# Designing a minibinder against a phasin domain protein

The target was a phasin domain-containing protein from Methylobacteriaceae.

Target sequence: MHSERAPHPHTQGTGNPAEARSAALTTWRTLAIDLPLRLAAETMRFTGRRLEEQAKHLASLARCGSLNEAVELQTTFVTKSLDDYRKEAATQLHDVRATAFAKVA

Starting binder sequence: VVLLAVVFLIDGGFNFAVKVSIVRRYSDDSDPPETAAQATILLVQQVDYQYQIAKLLKELEEEIEEAAEEERRRRRRRRRRR

Predicted structure:
């Protein structure tokens, strides 16, 4: 009852319809596959950096001898953490934009 | 954004646990008013930290969507003109 025919699909390319289709598939794969993988890899690297900061923070706290010093170390750690997340957000946004620009036709 | 939010939840949990550990570790050797004041500072700091990160992640999501929308409009214009 519902006919889903596209009787005249025009693949307008430079005379190579397979190349035009392949370029479209490559762009789609880049957006759907490459970008998530790049963001996942960046997130994994960021996680490693955060874990190292956590370990360094624990080492500093182990040397700490007073409550006031421990609170100051914790404050410094939180401030660094916030800054690290700000930088990572900028990095991920940059990666998204760079990937979008990479497919400039 | 989801993966970064997961990392934040884990990192935030660590941060909270460390703050609790600091209060418990030093509560027996410090004068109680000083310990209470410092525990309050850490609590406020934790709330502010989580709020700032949540806001940051929301802004990142919005900026990514805006960038994707801008690219789609630019691509559509090129098709229409040429």
């Amino acid at each position: 009852m519902h006919s889903e025919r596209a009787p005249h699909p025009h693949t307008q390319g430079t005379g190579n319809p397979a190349e035009a289709r392949s370029a479209a598939l490559t762009t789609w794969r880049t957006l759907a596959i490459d970008l998530p993988l790049r963001l996942a890899a960046e997130t994994m690297r960021f996680t490693g950096r955060r874990l190292e900061e956590q370990a360094k923070h624990l080492a500093s706290l182990a040397r700490c001898g007073s409550l006031n010093e421990a609170v100051e170390l914790q404050t410094t750690f939180v401030t660094k953490s916030l800054d690290d997340y700000r930088k990572e957000a900028a990095t991920q946004l940059h990666d998204v934009r760079a990937t979008a620009f990479a497919k400039v036709a | 954004v989801v993966l970064l939010a997961v990392v934040f939840l884990i990192d935030g949990g660590f941060n909270f646990a460390v703050k609790v550990s600091i209060v418990r570790r030093y509560s027996d050797d410090s004068d109680p008013p000083e310990t209470a004041a410092q525990a309050t500072i850490l609590l406020v700091q934790q709330v502010d930290y989580q709020y700032q990160i949540a806001k940051l992640l929301k802004e990142l999501e919005e900026e990514i969507e805006e960038a994707a929308e801008e690219e789609r409009r630019r691509r559509r214009r090129r098709r229409r003109r040429r």

All structures and changes in binding described here were computed predictions, and none was checked by experiment.

1. The first mutant combined L3->P and R75->D. In the binder's first helix, L3 rested against target A40 and T43, while R75, in the second helix, had no lasting contact. Predicted binding was about the same, and the starting design remained the parent sequence. Proline kept target T43 but lost A40, suggesting some tolerance for a smaller side chain here.

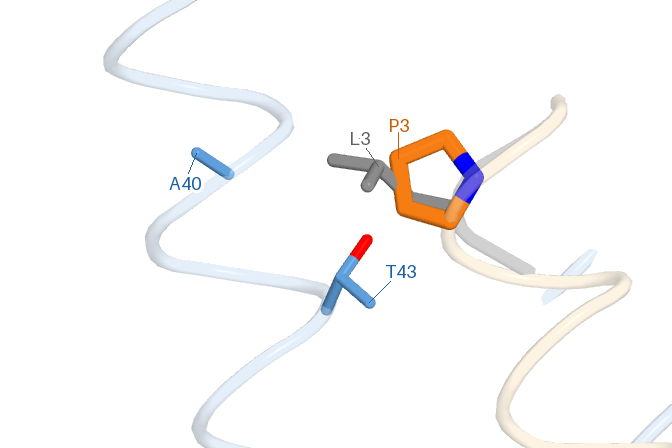
L3->P beside target A40 and T43, with the old side chain in gray, the new one in orange and target residues in blue. These views use one predicted model apiece and draw its polar contacts as dashes; the text follows the consensus of the predictions, so the two can differ.

2. Next came S30->N in the binder's loop and A67->V in its second helix. S30 only grazed target L67, and A67 had no regular partner. The modelled interface improved, and both substitutions entered the parent sequence. N30 settled against target L67 and V67 reached target V96. Either larger side chain may have helped by covering hydrophobic surface.

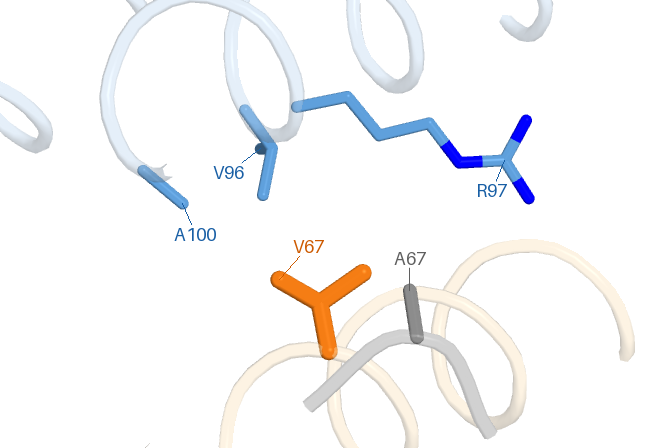
A67->V with target V96, R97 and A100.

3. F14->L and L56->V changed one residue in each binder helix. F14 had lain against target Q54, L58 and F77, and L56 against target Y85, R86 and A89. This mutant was predicted to bind worse and was dropped. L14 made no consistent contact, and V56 retained only target R86. Both replacements were still hydrophobic, so lost reach was the likely problem.

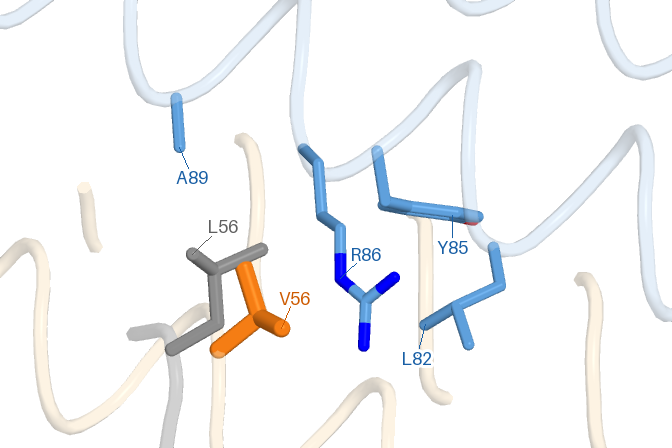
L56->V with target L82, Y85, R86 and A89.

4. V7->P and D11->E lay a turn apart in the first helix. V7 touched target F46, while D11 formed a salt bridge with target R50 and hydrogen bonds to Q54 and Y85. The mutant was expected to be a far stronger binder and became the parent sequence. P7 contacted target T43, F46 and T47. E11 kept the salt bridge and the bond to Y85, and also lay against target R50 and Q54. Proline often disrupts helices, but this near the helix's start its ring may have fitted well, while glutamate's extra methylene may have improved packing without sacrificing charge. Their contributions could not be separated.

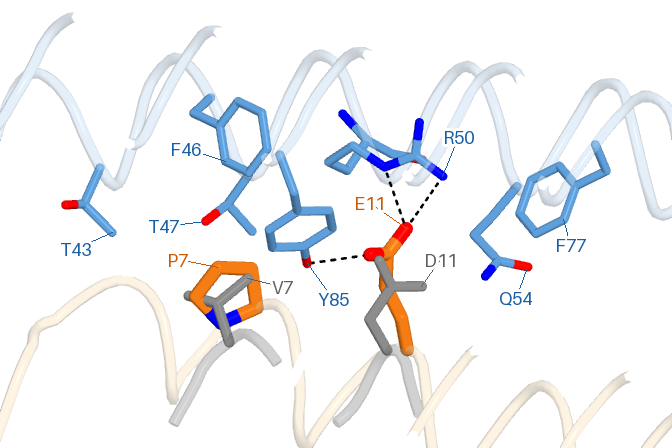
V7->P and D11->E with target T43, F46, T47, R50, Q54 and Y85.

5. F14->D and K19->Q also fell in the first helix. F14 contacted target Q54 and L58, while K19 hydrogen-bonded to target H57 and Q74 and lay along H57 and L61. The pair was expected to reduce affinity and was not kept. D14 scarcely reached target Q54, and Q19 held only the bond to Q74. Both substitutions shortened the side chain, probably leaving the target's leucines less well covered.

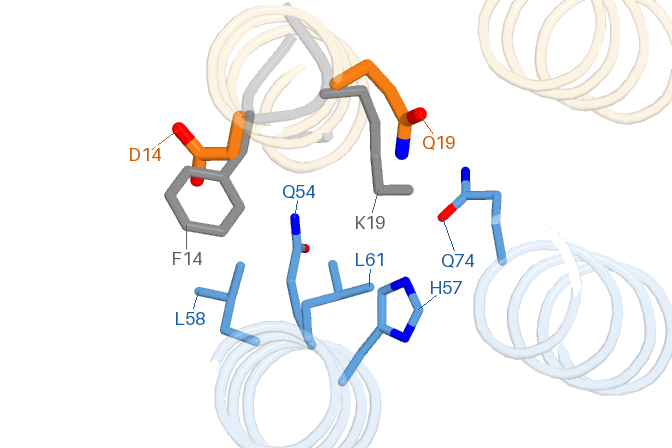
F14->D and K19->Q with target Q54, H57, L58, L61 and Q74.

6. Q38->I was paired with R80->D. From the second helix, Q38 touched target L67 and N68 and hydrogen-bonded to the latter, whereas R80 in the binder's tail had no stable partner. The modelled interface deteriorated sharply, so the parent sequence stood. I38 kept only target L67, and D80 remained out of contact. Isoleucine's side chain cannot hydrogen-bond to asparagine, a plausible cause, although the charge reversal in the tail may have contributed.

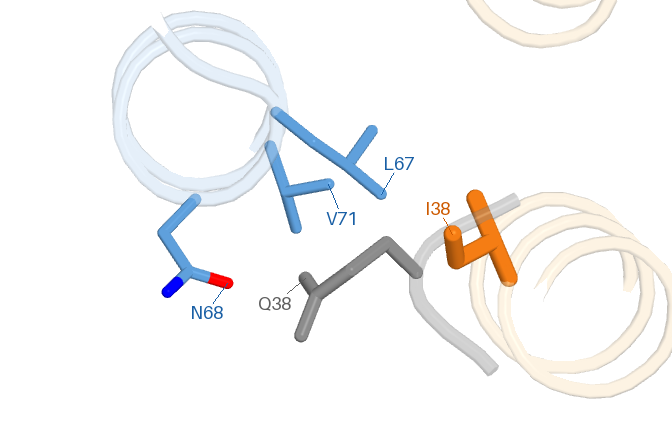
Q38->I with target L67, N68 and V71.

7. Y26->F removed a hydroxyl from the first helix, and I53->V shortened a side chain in the second. Y26 hydrogen-bonded to the backbone of target C64 and touched G65, S66 and L67, while I53 met target Y85. The mutant was predicted to bind better, and both substitutions were carried forward. F26 lay along the whole target stretch from C64 to L67, and V53 still reached Y85. Without a hydroxyl to satisfy, the ring may have fitted this loop more closely, though the valine could also have been responsible.

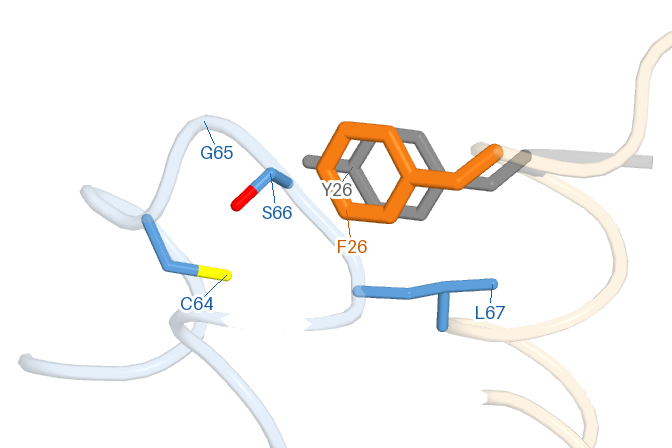
Y26->F with target C64, G65, S66 and L67.

8. K19->S and Q45->L replaced binder residues that hydrogen-bonded to target Q74, one from each helix. K19 also engaged target H57 and L61. The substitutions were expected to hurt and were discarded. S19 only brushed Q74, while L45 leaned on target Q74 and T75 without a hydrogen bond. Binder Q46 picked up a bond to Q74, but this apparently did not make up for the lost polar contacts and lysine's reach.

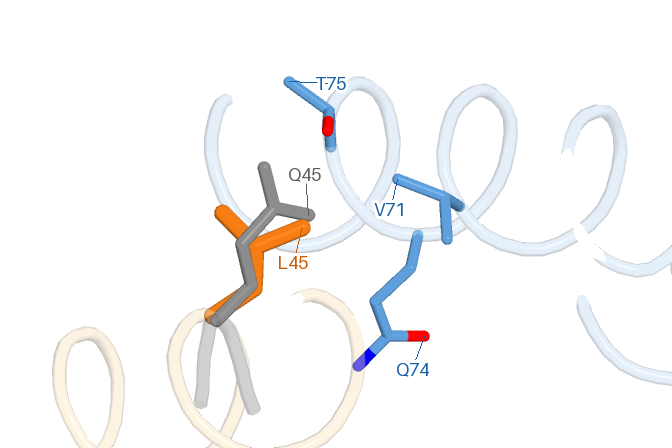
Q45->L with target V71, Q74 and T75.

9. I64->S and R74->A sat toward the far end of the second helix, where I64 touched target V96 and R74 lay against target F101. A weaker binder was predicted, and neither substitution was retained. S64 made only glancing contact with target L93 and V96, A74 had no steady partner, and binder E63 lost its salt bridge to target R97. The small replacements probably left this hydrophobic stretch exposed.

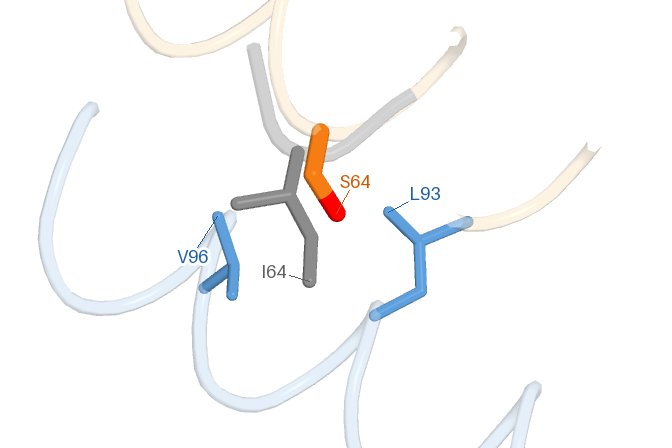
I64->S with target L93 and V96.

10. Q45->L returned alongside L56->T. In the parent sequence, Q45 hydrogen-bonded to target Q74, and L56 contacted target Y85 and R86. The modelled interface deteriorated, and the mutant was set aside. L45 touched Q74 without bonding to it, and T56 kept only R86. The missing amide or threonine's shorter, more polar side chain could each have explained the decline.

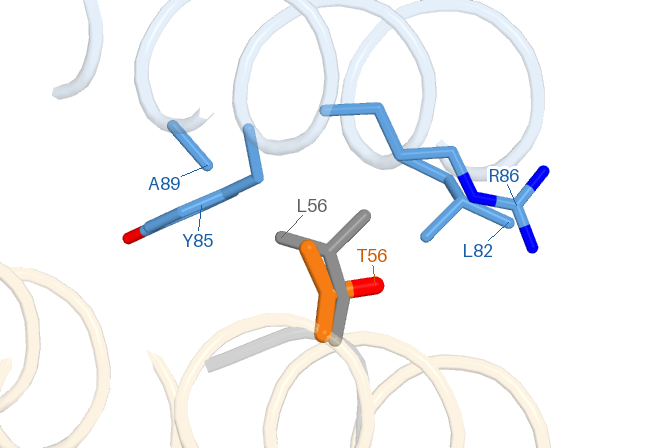
L56->T with target L82, Y85, R86 and A89.

11. L56->V and L57->K altered neighbors in the second helix. L56 sat against target Y85 and R86, while L57 only skimmed Y85. This mutant was predicted to bind far worse and was rejected. V56 kept its partners and K57 had no persistent contact, but in the first helix, binder L4 and F8 lost packing against target Q92 and Y85, respectively, and E11 lost a hydrogen bond to target Q54. The local contacts did not explain so large a decline. One possibility is that the leucines helped position the binder's helices.

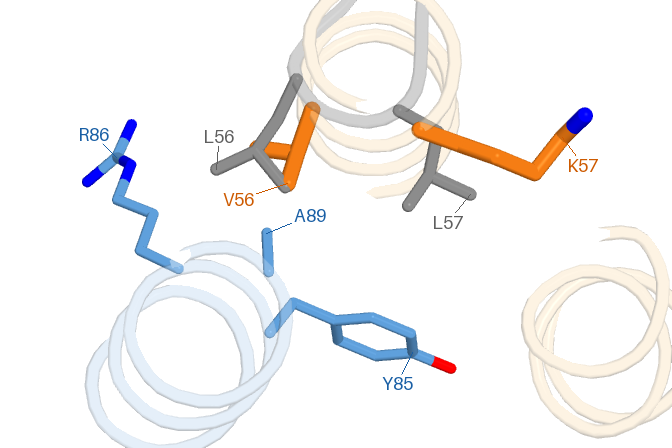
L56->V and L57->K with target Y85, R86 and A89.

12. P7->R and E71->Y were tried together. Binder P7 nestled against target F46 and T47, whereas E71 was at the margin of target A100 and F101. The pair was expected to reduce affinity greatly, leaving the parent sequence unchanged. Y71 gained contact with F101, but R7 kept only T47, and binder L3 lost target A40 and T43. A long, charged arginine may have been a poor fit where the compact ring had sat.

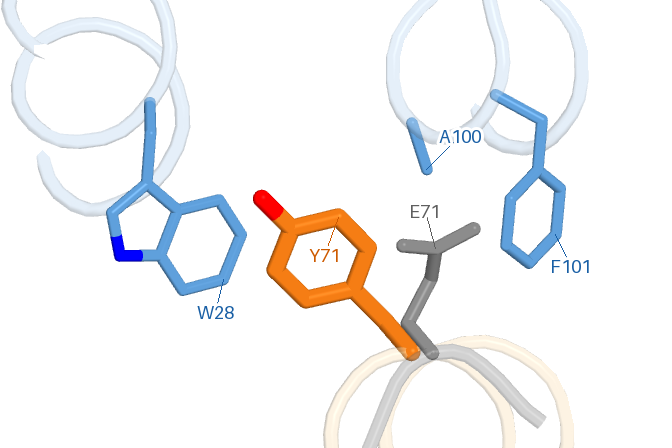
E71->Y with target W28, A100 and F101.

13. V18->W and F26->Q both changed the first helix. V18 touched target L58, and F26 covered target C64 through L67. The mutant was expected to be a much weaker binder and was not adopted. W18 found no partner beyond L58, and Q26 retained only L67. Flexible, polar glutamine probably could not replace a flat ring against the loop, although tryptophan's bulk may also have interfered.

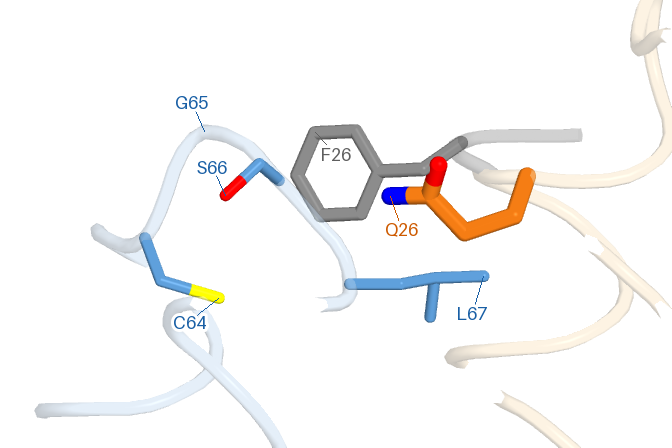
F26->Q with target C64, G65, S66 and L67.

14. P7->V and F26->Y restored two of the binder's starting residues, replacing the proline against target F46 and T47 and the phenylalanine along target C64 through L67. The modelled interface deteriorated severely, and neither reversion was kept. V7 made only faint contact with target T43, T47 and Y85. Y26 regained its backbone hydrogen bond to target C64 but lay against only G65 and L67. This agreed with mutants 4 and 7 and suggested that close fit mattered more than that bond, without showing which position counted most.

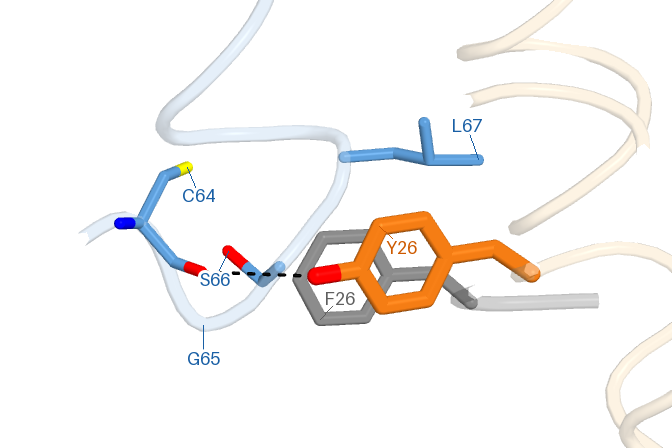
F26->Y with target C64, G65, S66 and L67.

15. Q45->K came with V53->A in the second helix, where Q45 hydrogen-bonded to target Q74 and V53 touched target Y85. These substitutions were expected to hurt a great deal and were dropped. K45 lay against target V71 and Q74 but bonded to T75 instead. A53 only just reached target L82, and binder L56 also lost Y85. Alanine was perhaps too small where isoleucine and valine had both met that tyrosine, though the new charge may have mattered too.

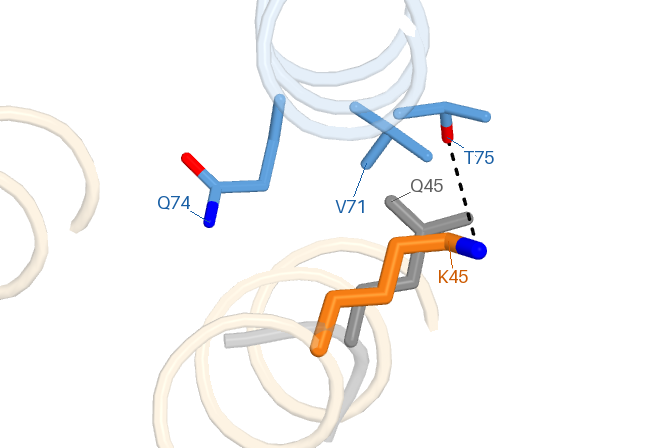
Q45->K with target V71, Q74 and T75.

16. R25->L in the first helix was combined with Q45->L in the second. R25 hydrogen-bonded to the backbone of target L61, and Q45 to target Q74. The mutant was predicted to bind much worse, so the parent sequence was retained. L25 had no sustained contact, and L45 again touched Q74 without a hydrogen bond. Leucine's side chain could supply neither bond, which probably mattered, although Q45->L was never tested alone.

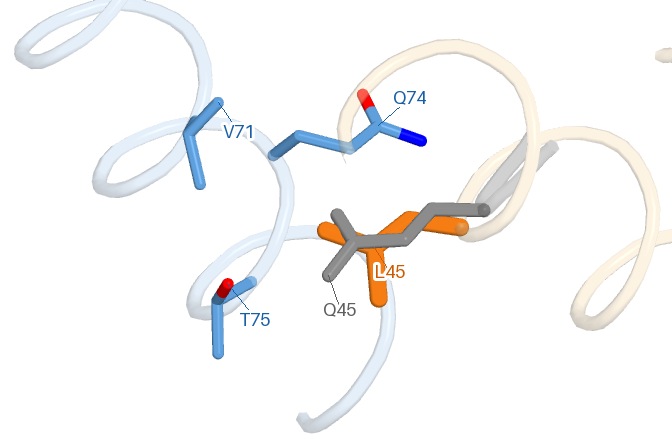
Q45->L with target V71, Q74 and T75.

The best design was mutant 7, which carried V7->P, D11->E, Y26->F, S30->N, I53->V and A67->V. It was predicted to bind far better than the starting design, and its interface was modelled with confidence.

Final binder sequence: VVLLAVPFLIEGGFNFAVKVSIVRRFSDDNDPPETAAQATILLVQQVDYQYQVAKLLKELEEEIEEVAEEERRRRRRRRRRR

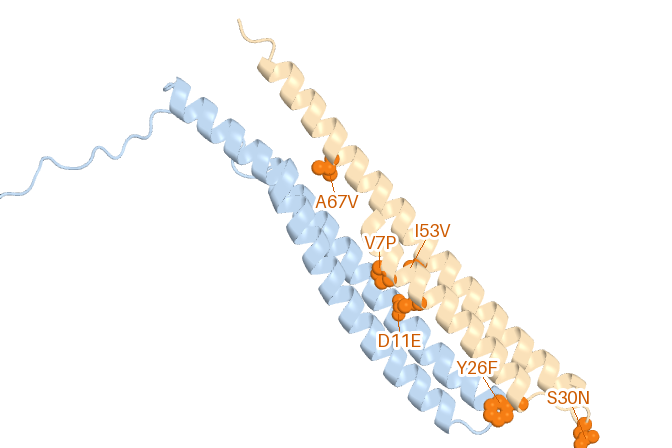
The final complex, with the target in pale blue, the binder in pale orange and side chains that differ from the start as orange spheres.

Because substitutions came in pairs, the preferences at single positions remained inferences. Overall, the predictions favored two helices covering a long hydrophobic surface, with polar side chains wherever the target offered a partner. In the binder's first helix, that meant a compact proline at 7 against target F46 and T47, glutamate at 11 for target R50, Q54 and Y85, and phenylalanine at 26 along target C64 through L67. Long hydrogen-bond donors suited binder positions 19 and 25, with lysine reaching target H57 and Q74 and arginine the backbone of target L61. Keeping binder F14 was also favored, although it was not a steady contact in the final model.

In the second helix, the predictions favored glutamines at 38 and 45, facing target N68 and Q74. They also favored hydrophobic side chains with enough reach: binder V53 and L56 at target Y85, and binder I64 and V67 at target V96. The changes to avoid, as modelled, were shrinking binder positions 14, 19, 56 or 64, cutting 53 down to alanine, placing positive charge at 7, 45 or 57, making 26 more polar, and trading the polar side chains at 25, 38 or 45 for purely hydrophobic ones.